# Designing a minibinder for L-carnitine dehydrogenase

This site on L-carnitine dehydrogenase from Alphaproteobacteria posed a problem of mixed chemistry. Strands, helices and loops placed greasy side chains next to charged ones, and an 84-residue minibinder had to cover the former without leaving the latter buried and unpaired. All structures and changes in binding described here were computed, not measured.

Target sequence: MLQISTPLELHTEIVRPEWIDHNGHMNSAYYVLAFDEAGTSLFRYFGVSEEYRKNAGSGIFVGDYHVHYSREVVEGDPLRFTHLIINCDERKVHYWQEMFHATKGYLAAQCEVIMLHVSLSTRRVTPFPPEIFAKIKSVCEIHAKAPPPANLGHVIRIRRKERL

Starting binder: GSLDVEFKFFYREVSSGEFALSEATALARFTADDGETRYLYMAESLTEEEARRRGLFLGDPRAFRRFRRRFIRRFFRRLRRFLR

The two are predicted to dock like this:
């Protein structure tokens, strides 16, 4: 039986030479792309993998990213990622990612994400299968007991709501 | 200073009933050590016809990933010049 950690620790990286800019540190665009890969690890953990996409004809699409940059990292730095599930419904997951230097322990960046579950055949946002949603919801409930991230912001919300 | 960057991807139902990419936006907020804040905004809007020609429907994950990566990289090129 696996204990559900708060936050989840599912993904690591080593900063690659091709990620380095002319200033000798990791290019800001690659922070975003690394968070995207960490998101792939999260959804694999929930059962929404490449194999799931083939078998179920459904997958995940990014709605929003919001990245907070804190500190630089350099070639060869080991990175550790965490995921906190902020909220979810049957079709969407709102989660918070943090990127740490794995051995020095400092926070390099944070990312707030809205992820959509989509049927590839109908091309519509569609509910997760019940067993997958049950796992996402259970992790979300466990994570809800933790204090919310200090930088969690409302700017990631879609402002195109008709009520505003 | 600090840097925050937000990317949003908007999907709209088109006349066929399919969902297509209608807009991508990027907003950066840079706050200097003295508290001065600067913003950079970039957006790309697509008509139904443009999305169709580019394959940007919610059934084509490769086209969306390619678009997303290109949009993000373009924004950071502009941001680098903006912050100089």
């Amino acid at each position: 039986m696996l204990q559900i950690s708060t936050p989840l620790e599912l993904h690591t990286e080593i900063v690659r030479p091709e990620w380095i800019d002319h200033n000798g540190h990791m290019n800001s665009a690659y922070y975003v792309l690394a968070f995207d890969e960490a998101g792939t690890s999260l959804f694999r953990y929930f059962g929404v993998s490449e194999e799931y996409r083939k078998n179920a004809g459904s997958g995940i699409f990014v709605g929003d990213y919001h990245v907070h940059y804190s500190r630089e990292v350099v070639e060869g730095d080991p990175l550790r990622f965490t995921h906190l599930i902020i909220n979810c419904d049957e079709r969407k997951v709102h989660y918070w990612q943090e990127m740490f230097h794995a051995t020095k322990g400092y926070l390099a960046a944070q990312c707030e994400v809205i992820m959509l579950h989509v049927s590839l055949s109908t091309r519509r946002v569609t509910p997760f299968p019940p067993e997958i949603f049950a796992k996402i919801k259970s992790v979300c409930e466990i994570h809800a007991k933790a204090p919310p991230p200090a930088n969690l912001g409302h700017v990631i919300r879609i402002r195109r709501k008709e009520r505003l | 200073g600090s840097l925050d960057v937000e990317f949003k991807f908007f999907y709209r139902e088109v006349s066929s009933g399919e969902f297509a990419l209608s807009e991508a936006t990027a907003l950066a907020r840079f706050t200097a050590d003295d508290g001065e804040t600067r913003y950079l905004y970039m957006a790309e809007s697509l008509t139904e016809e443009e999305a169709r020609r580019r394959g940007l429907f919610l059934g084509d994950p490769r086209a969306f990933r390619r678009f997303r990566r290109r949009f993000i990289r373009r924004f950071f090129r502009r941001l680098r010049r903006f912050l100089r």

Each trial made substitutions in the working design, the best binder up to that point, and was judged against it.

## The first strand and its neighbours

Trial 1 made E6D and F7L in the binder's first strand. Neither old residue had assignable contacts, because the starting binder could not be placed reliably on the target. The pair rendered the binder more potent in the prediction and was carried forward. D6 lay against target I156, while L7 packed on target V32 and Y65 and formed a backbone hydrogen bond with Y65. Leucine may have fitted where a ring obstructed strand pairing, though this trial could not separate the substitutions.

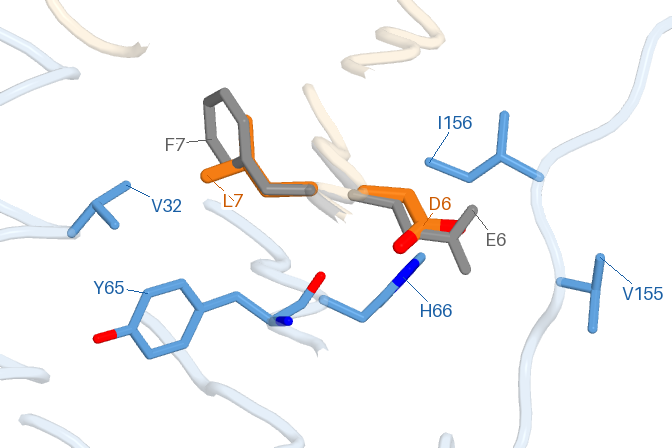
E6D and F7L near target V32, Y65 and I156, with old side chains gray, new ones orange and target residues blue. These views use one predicted model apiece and draw its polar contacts as dashes; a bond that most other predictions lack is treated as absent in the text.

Trial 2 combined D4N and K8F. Binder D4 had hydrogen-bonded to target H68 and packed on H68 and I156, and K8 had formed a salt bridge with target D64. Engineered into the working design, the pair greatly loosened predicted binding. No dependable pose remained. Both substitutions removed a charge, and a phenyl ring beside an unpaired carboxylate was a plausible liability.

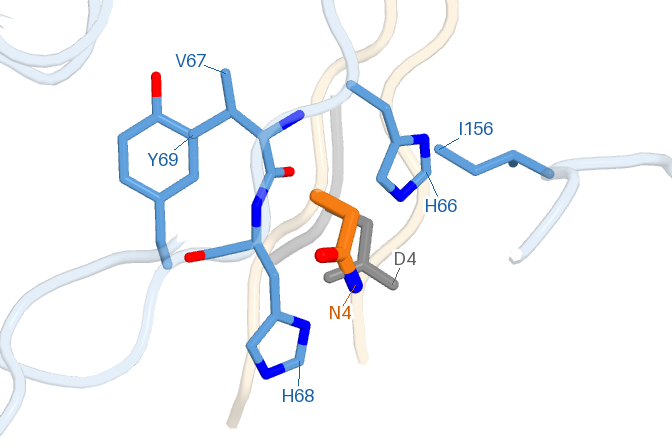
D4N overlaid on the earlier pose, near target H68 and I156.

Trial 3 made G59T and F76A. Binder G59, in a loop, had only grazed target F61, V118, L120 and R123, while F76, in the second helix, had packed on target S28, A29, V32 and Y69. As a result of the pair, much predicted affinity was lost, along with any clear placement. Alanine probably left that patch uncovered, and threonine may have strained the loop.

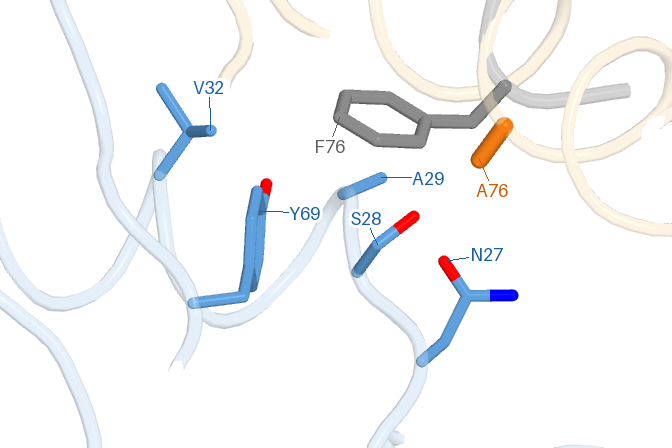
F76A beside target S28, A29, V32 and Y69.

Trial 4 made D4L and V5S. Binder D4 had its hydrogen bond to target H68, and V5 had paired backbones with target V67 and packed on Y69. The variant's modelled grip loosened sharply, and its position became uncertain. Leucine could not supply the side-chain hydrogen bond, and serine offered little hydrophobic surface, so either could have been responsible.

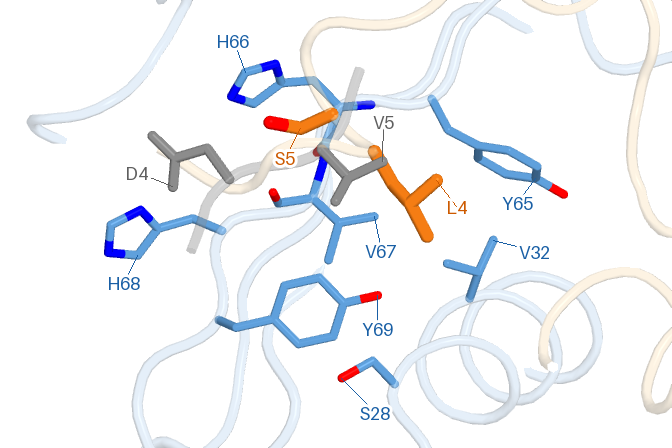
D4L and V5S overlaid on the earlier pose, near target V67, H68 and Y69.

Trial 5 paired Y11Q with F76L. Binder Y11 had hydrogen-bonded to the backbone of target V62 and packed on L116, and F76 had covered the patch around target A29. These substitutions rendered the binder far less potent in the prediction. No trustworthy complex emerged, perhaps because two broad rings had given way to smaller side chains at once.

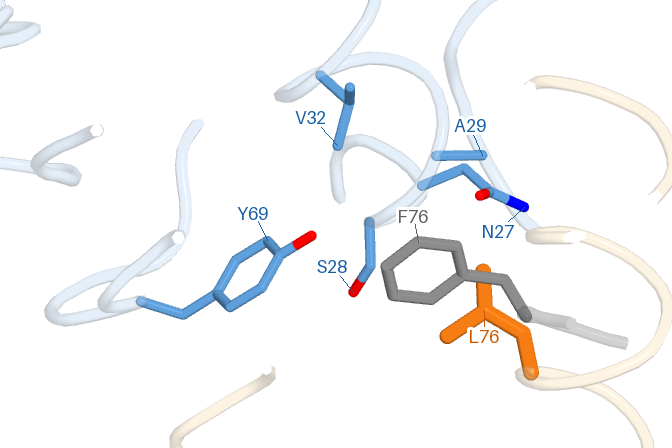
F76L beside target S28, A29, V32 and Y69.

Trial 6 made L7M and G59D. Binder L7 had rested on target V32 and Y65, and G59 had skimmed the surface around target F61. Introduced into the working design, the pair loosened predicted binding severely and left the pose unresolved. Flexible methionine may have fitted less snugly, or the loop may have needed glycine, which would also fit trial 3.

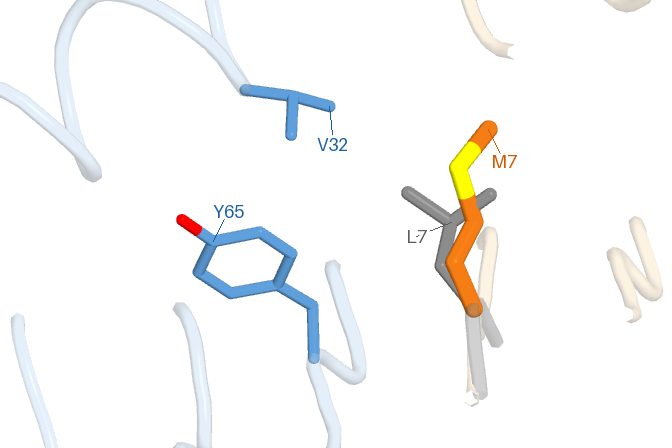
L7M overlaid on the earlier pose, near target V32 and Y65.

## The sheet and its flanking contacts

Trial 7 made Y39I and F64W. Binder Y39, in the third strand, had packed on target I156, R157, I158 and E162 and hydrogen-bonded to the R157 backbone. Binder F64 had touched target F61. With these substitutions, predicted affinity was lost, and the docking became unreliable. Isoleucine lacked tyrosine's reach and hydroxyl, while tryptophan may have been too bulky.

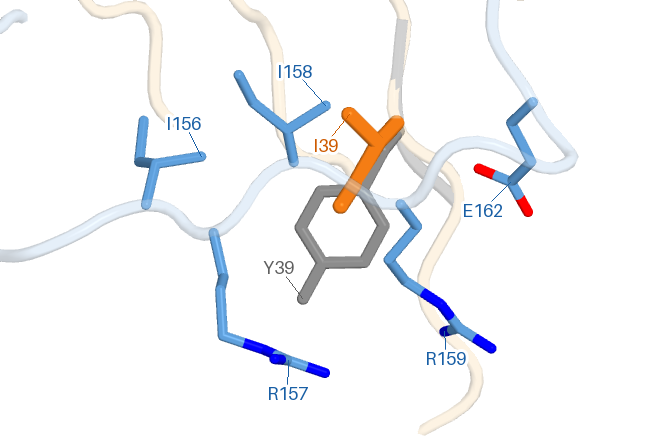
Y39I near target I156, R157, I158 and E162.

Trial 8 tested V5S alone, at the binder valine that paired with target V67 and packed on Y69. The variant's computed grip loosened greatly, with no credible pose. Serine kept the same backbone groups, so the likely cause was the loss of valine's packing and its preference for strands. V5S was therefore enough to explain trial 4, leaving the effect of D4L unknown.

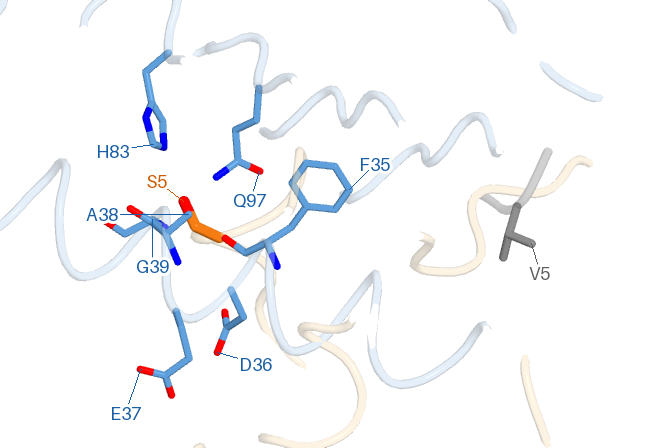
V5S overlaid on the earlier pose, with target F35, D36, E37 and H83 among the residues drawn.

Trial 9 combined R73A and F76L. Binder R73 had only brushed target Y30, whereas F76 had lain on target S28, A29, V32 and Y69. The pair rendered the binder much less potent in the model, and no firm placement was found. Every variant lacking F76 had fared badly, suggesting that the ring mattered, although it was never replaced alone.

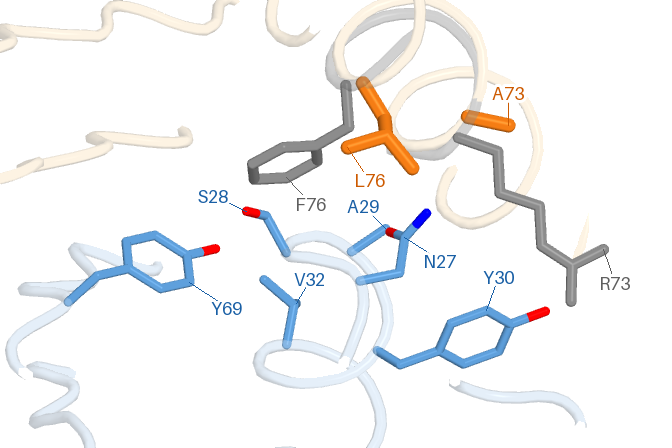
R73A and F76L near target A29, Y30, V32 and Y69.

Trial 10 made E18W and R68H. Binder E18 had packed against target R123 in a salt bridge, and binder R68 had formed one with target D36. Built into the working design, the pair markedly loosened predicted binding. The pose could not be established. Tryptophan could not balance the charge on R123, a possible cause, but the share due to histidine was unknown.

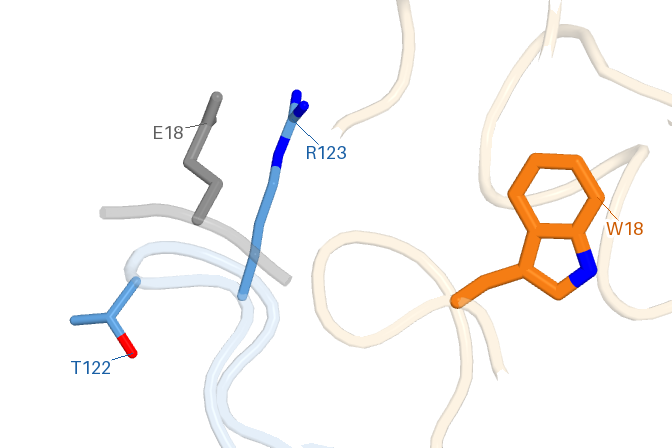
E18W overlaid on the earlier pose, near target T122 and R123.

Trial 11 made L3P and L58I. Binder L3 had packed on target Y69 and hydrogen-bonded to its backbone, and L58 had touched target F61, V118 and R123. As a result of the pair, predicted affinity fell steeply, leaving no well-defined complex. Proline has no backbone NH and suits strands poorly, making it the likelier culprit, though isoleucine could also have disturbed the loop.

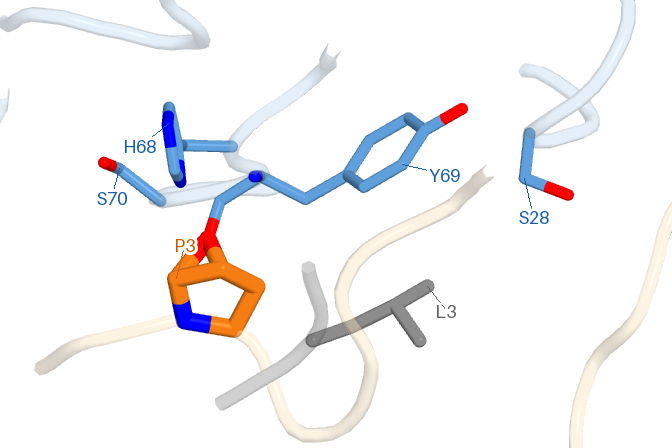
L3P near target H68, Y69 and S70.

Trial 12 made F19L and F57Q. Binder F19 had packed on target R124 and paired backbones with R123, while F57 had lain against R123. The variant's predicted grip tightened greatly, and it became the working design. L19 kept the backbone bond but not the R124 packing, and Q57 hydrogen-bonded to R123 while still packing on it. Elsewhere, binder D6 left target I156. A polar partner may have suited the arginine better than a ring, but neither substitution was tested alone.

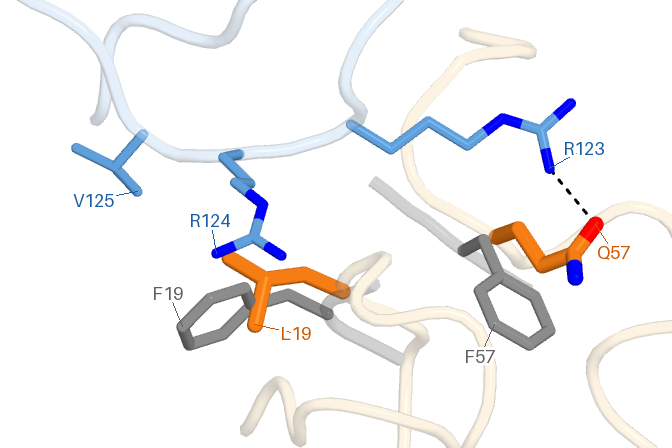
F19L and F57Q near target R123, R124 and V125.

## The second helix and the surrounding surface

Trial 13 combined L7F and R68L. Binder L7 had packed on target V32 and Y65, and R68 had formed its salt bridge with target D36 and touched V62. The pair rendered the binder far less potent in the prediction, with no convincing pose. Restoring the starting phenylalanine might have crowded the strand, or losing the salt bridge might have been costly.

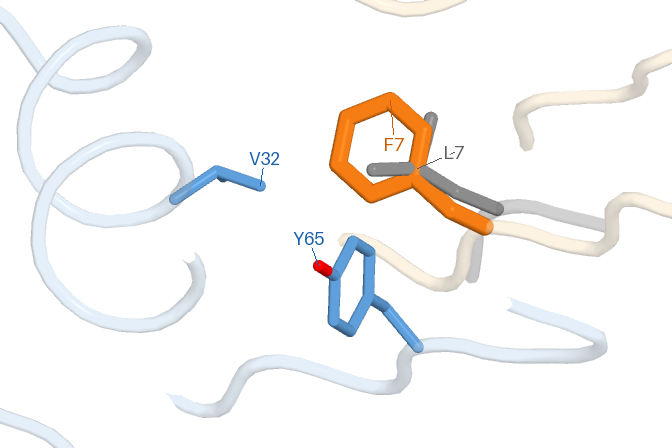
L7F overlaid on the earlier pose, near target V32 and Y65.

Trial 14 made R68L alone, removing the same binder arginine that paired with target D36. Engineered into the working design, it tightened predicted binding and was kept. L68 packed on target V32, L33 and D36, so covering this largely greasy spot apparently outweighed the salt bridge. Binder Y11 moved from target L116 to F61, and binder F64 gained target V62. Binder L19 now packed on target R123, though its backbone bond there was lost, as was that from binder G17 to target R124. The result also pointed to L7F as the cause of the loss in trial 13.

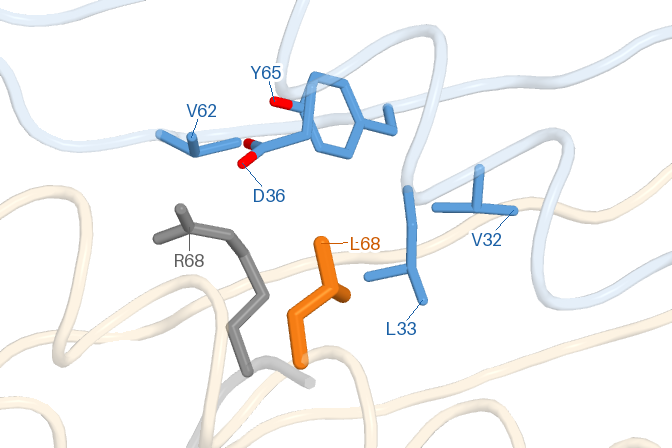
R68L among target V32, L33, D36 and V62.

Trial 15 made L40F and L79F, at binder positions with no persistent target contact. As a result of the pair, predicted affinity was gained, and both were retained. Neither phenylalanine touched the target steadily. Binder R69 gained a hydrogen bond to target Y30, and binder Y39 lost its packing on target I158. The contacts did not clearly explain the gain, which may have come from packing within the binder.

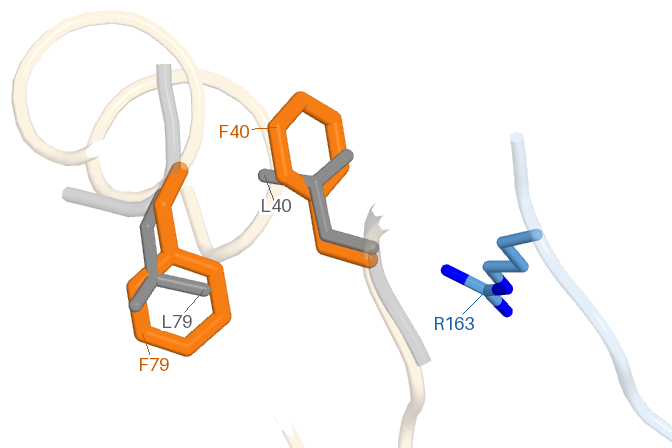
L40F and L79F, shown with target R163.

Trial 16 made L19D and D60N. Binder L19 had packed on target F61 and R123, and D60 had lain against target R53 in a salt bridge. The variant's modelled grip loosened drastically, and it could no longer be placed with confidence. A carboxylate beside F61 and the loss of the charge facing R53 were both plausible causes.

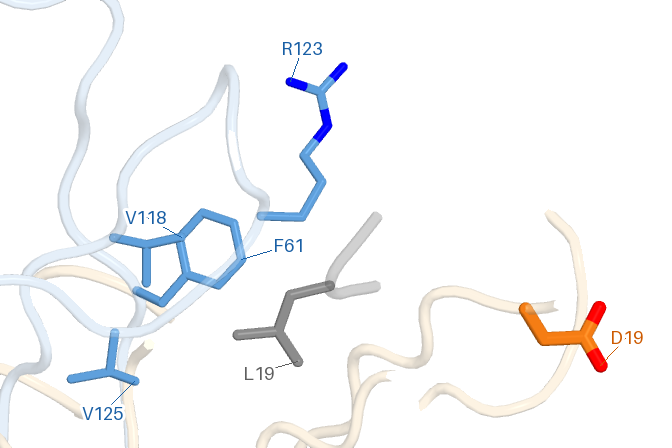
L19D overlaid on the earlier pose, near target F61, V118 and R123.

## The interface as a whole

The best design came from trial 15 and carried E6D, F7L, F19L, L40F, F57Q, R68L and L79F. It was predicted to bind far better than the starting binder, with a confidently modelled interface.

Final binder: GSLDVDLKFFYREVSSGELALSEATALARFTADDGETRYFYMAESLTEEEARRRGLQLGDPRAFRRFLRRFIRRFFRRFRRFLR

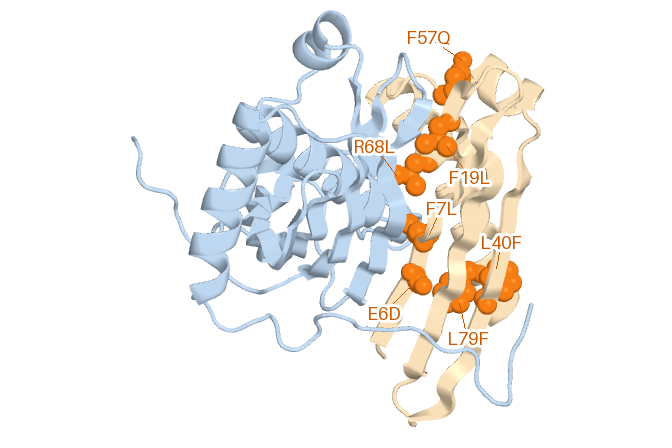
The final complex, with the target pale blue, the binder pale orange and side chains that differ from the start as orange spheres.

The predictions favored a binder strand paired along the target's edge, with L3, V5, L7 and F9 bonded to the backbones of target Y69, V67, Y65 and G63. Valine suited binder position 5, and position 7 did better with leucine than with phenylalanine. Alongside, they favored a hydrophobic helix face, with binder L68, I72 and F76 covering target A29, V32, L33 and Y69. Binder Y11 and L19 covered target F61, and L27 and Y39 reached target I156.

Around this core, the favored design placed polar partners: binder D4 at target H68, K8 at D64, E18 at R123, D60 at R53, R62 at E50, and R65 at D36. Binder D6 remained close to the like charge of target D64, and Q57 had no steady contact in the final model, so neither was established as an anchor.

The clearest things to avoid in the predictions were serine at binder position 5, phenylalanine at 7 and arginine in place of leucine at 68. Paired substitutions argued more tentatively against proline in the first strand, shrinking F76, replacing the binder's G59, putting a charge at 19, and removing the outer salt bridges.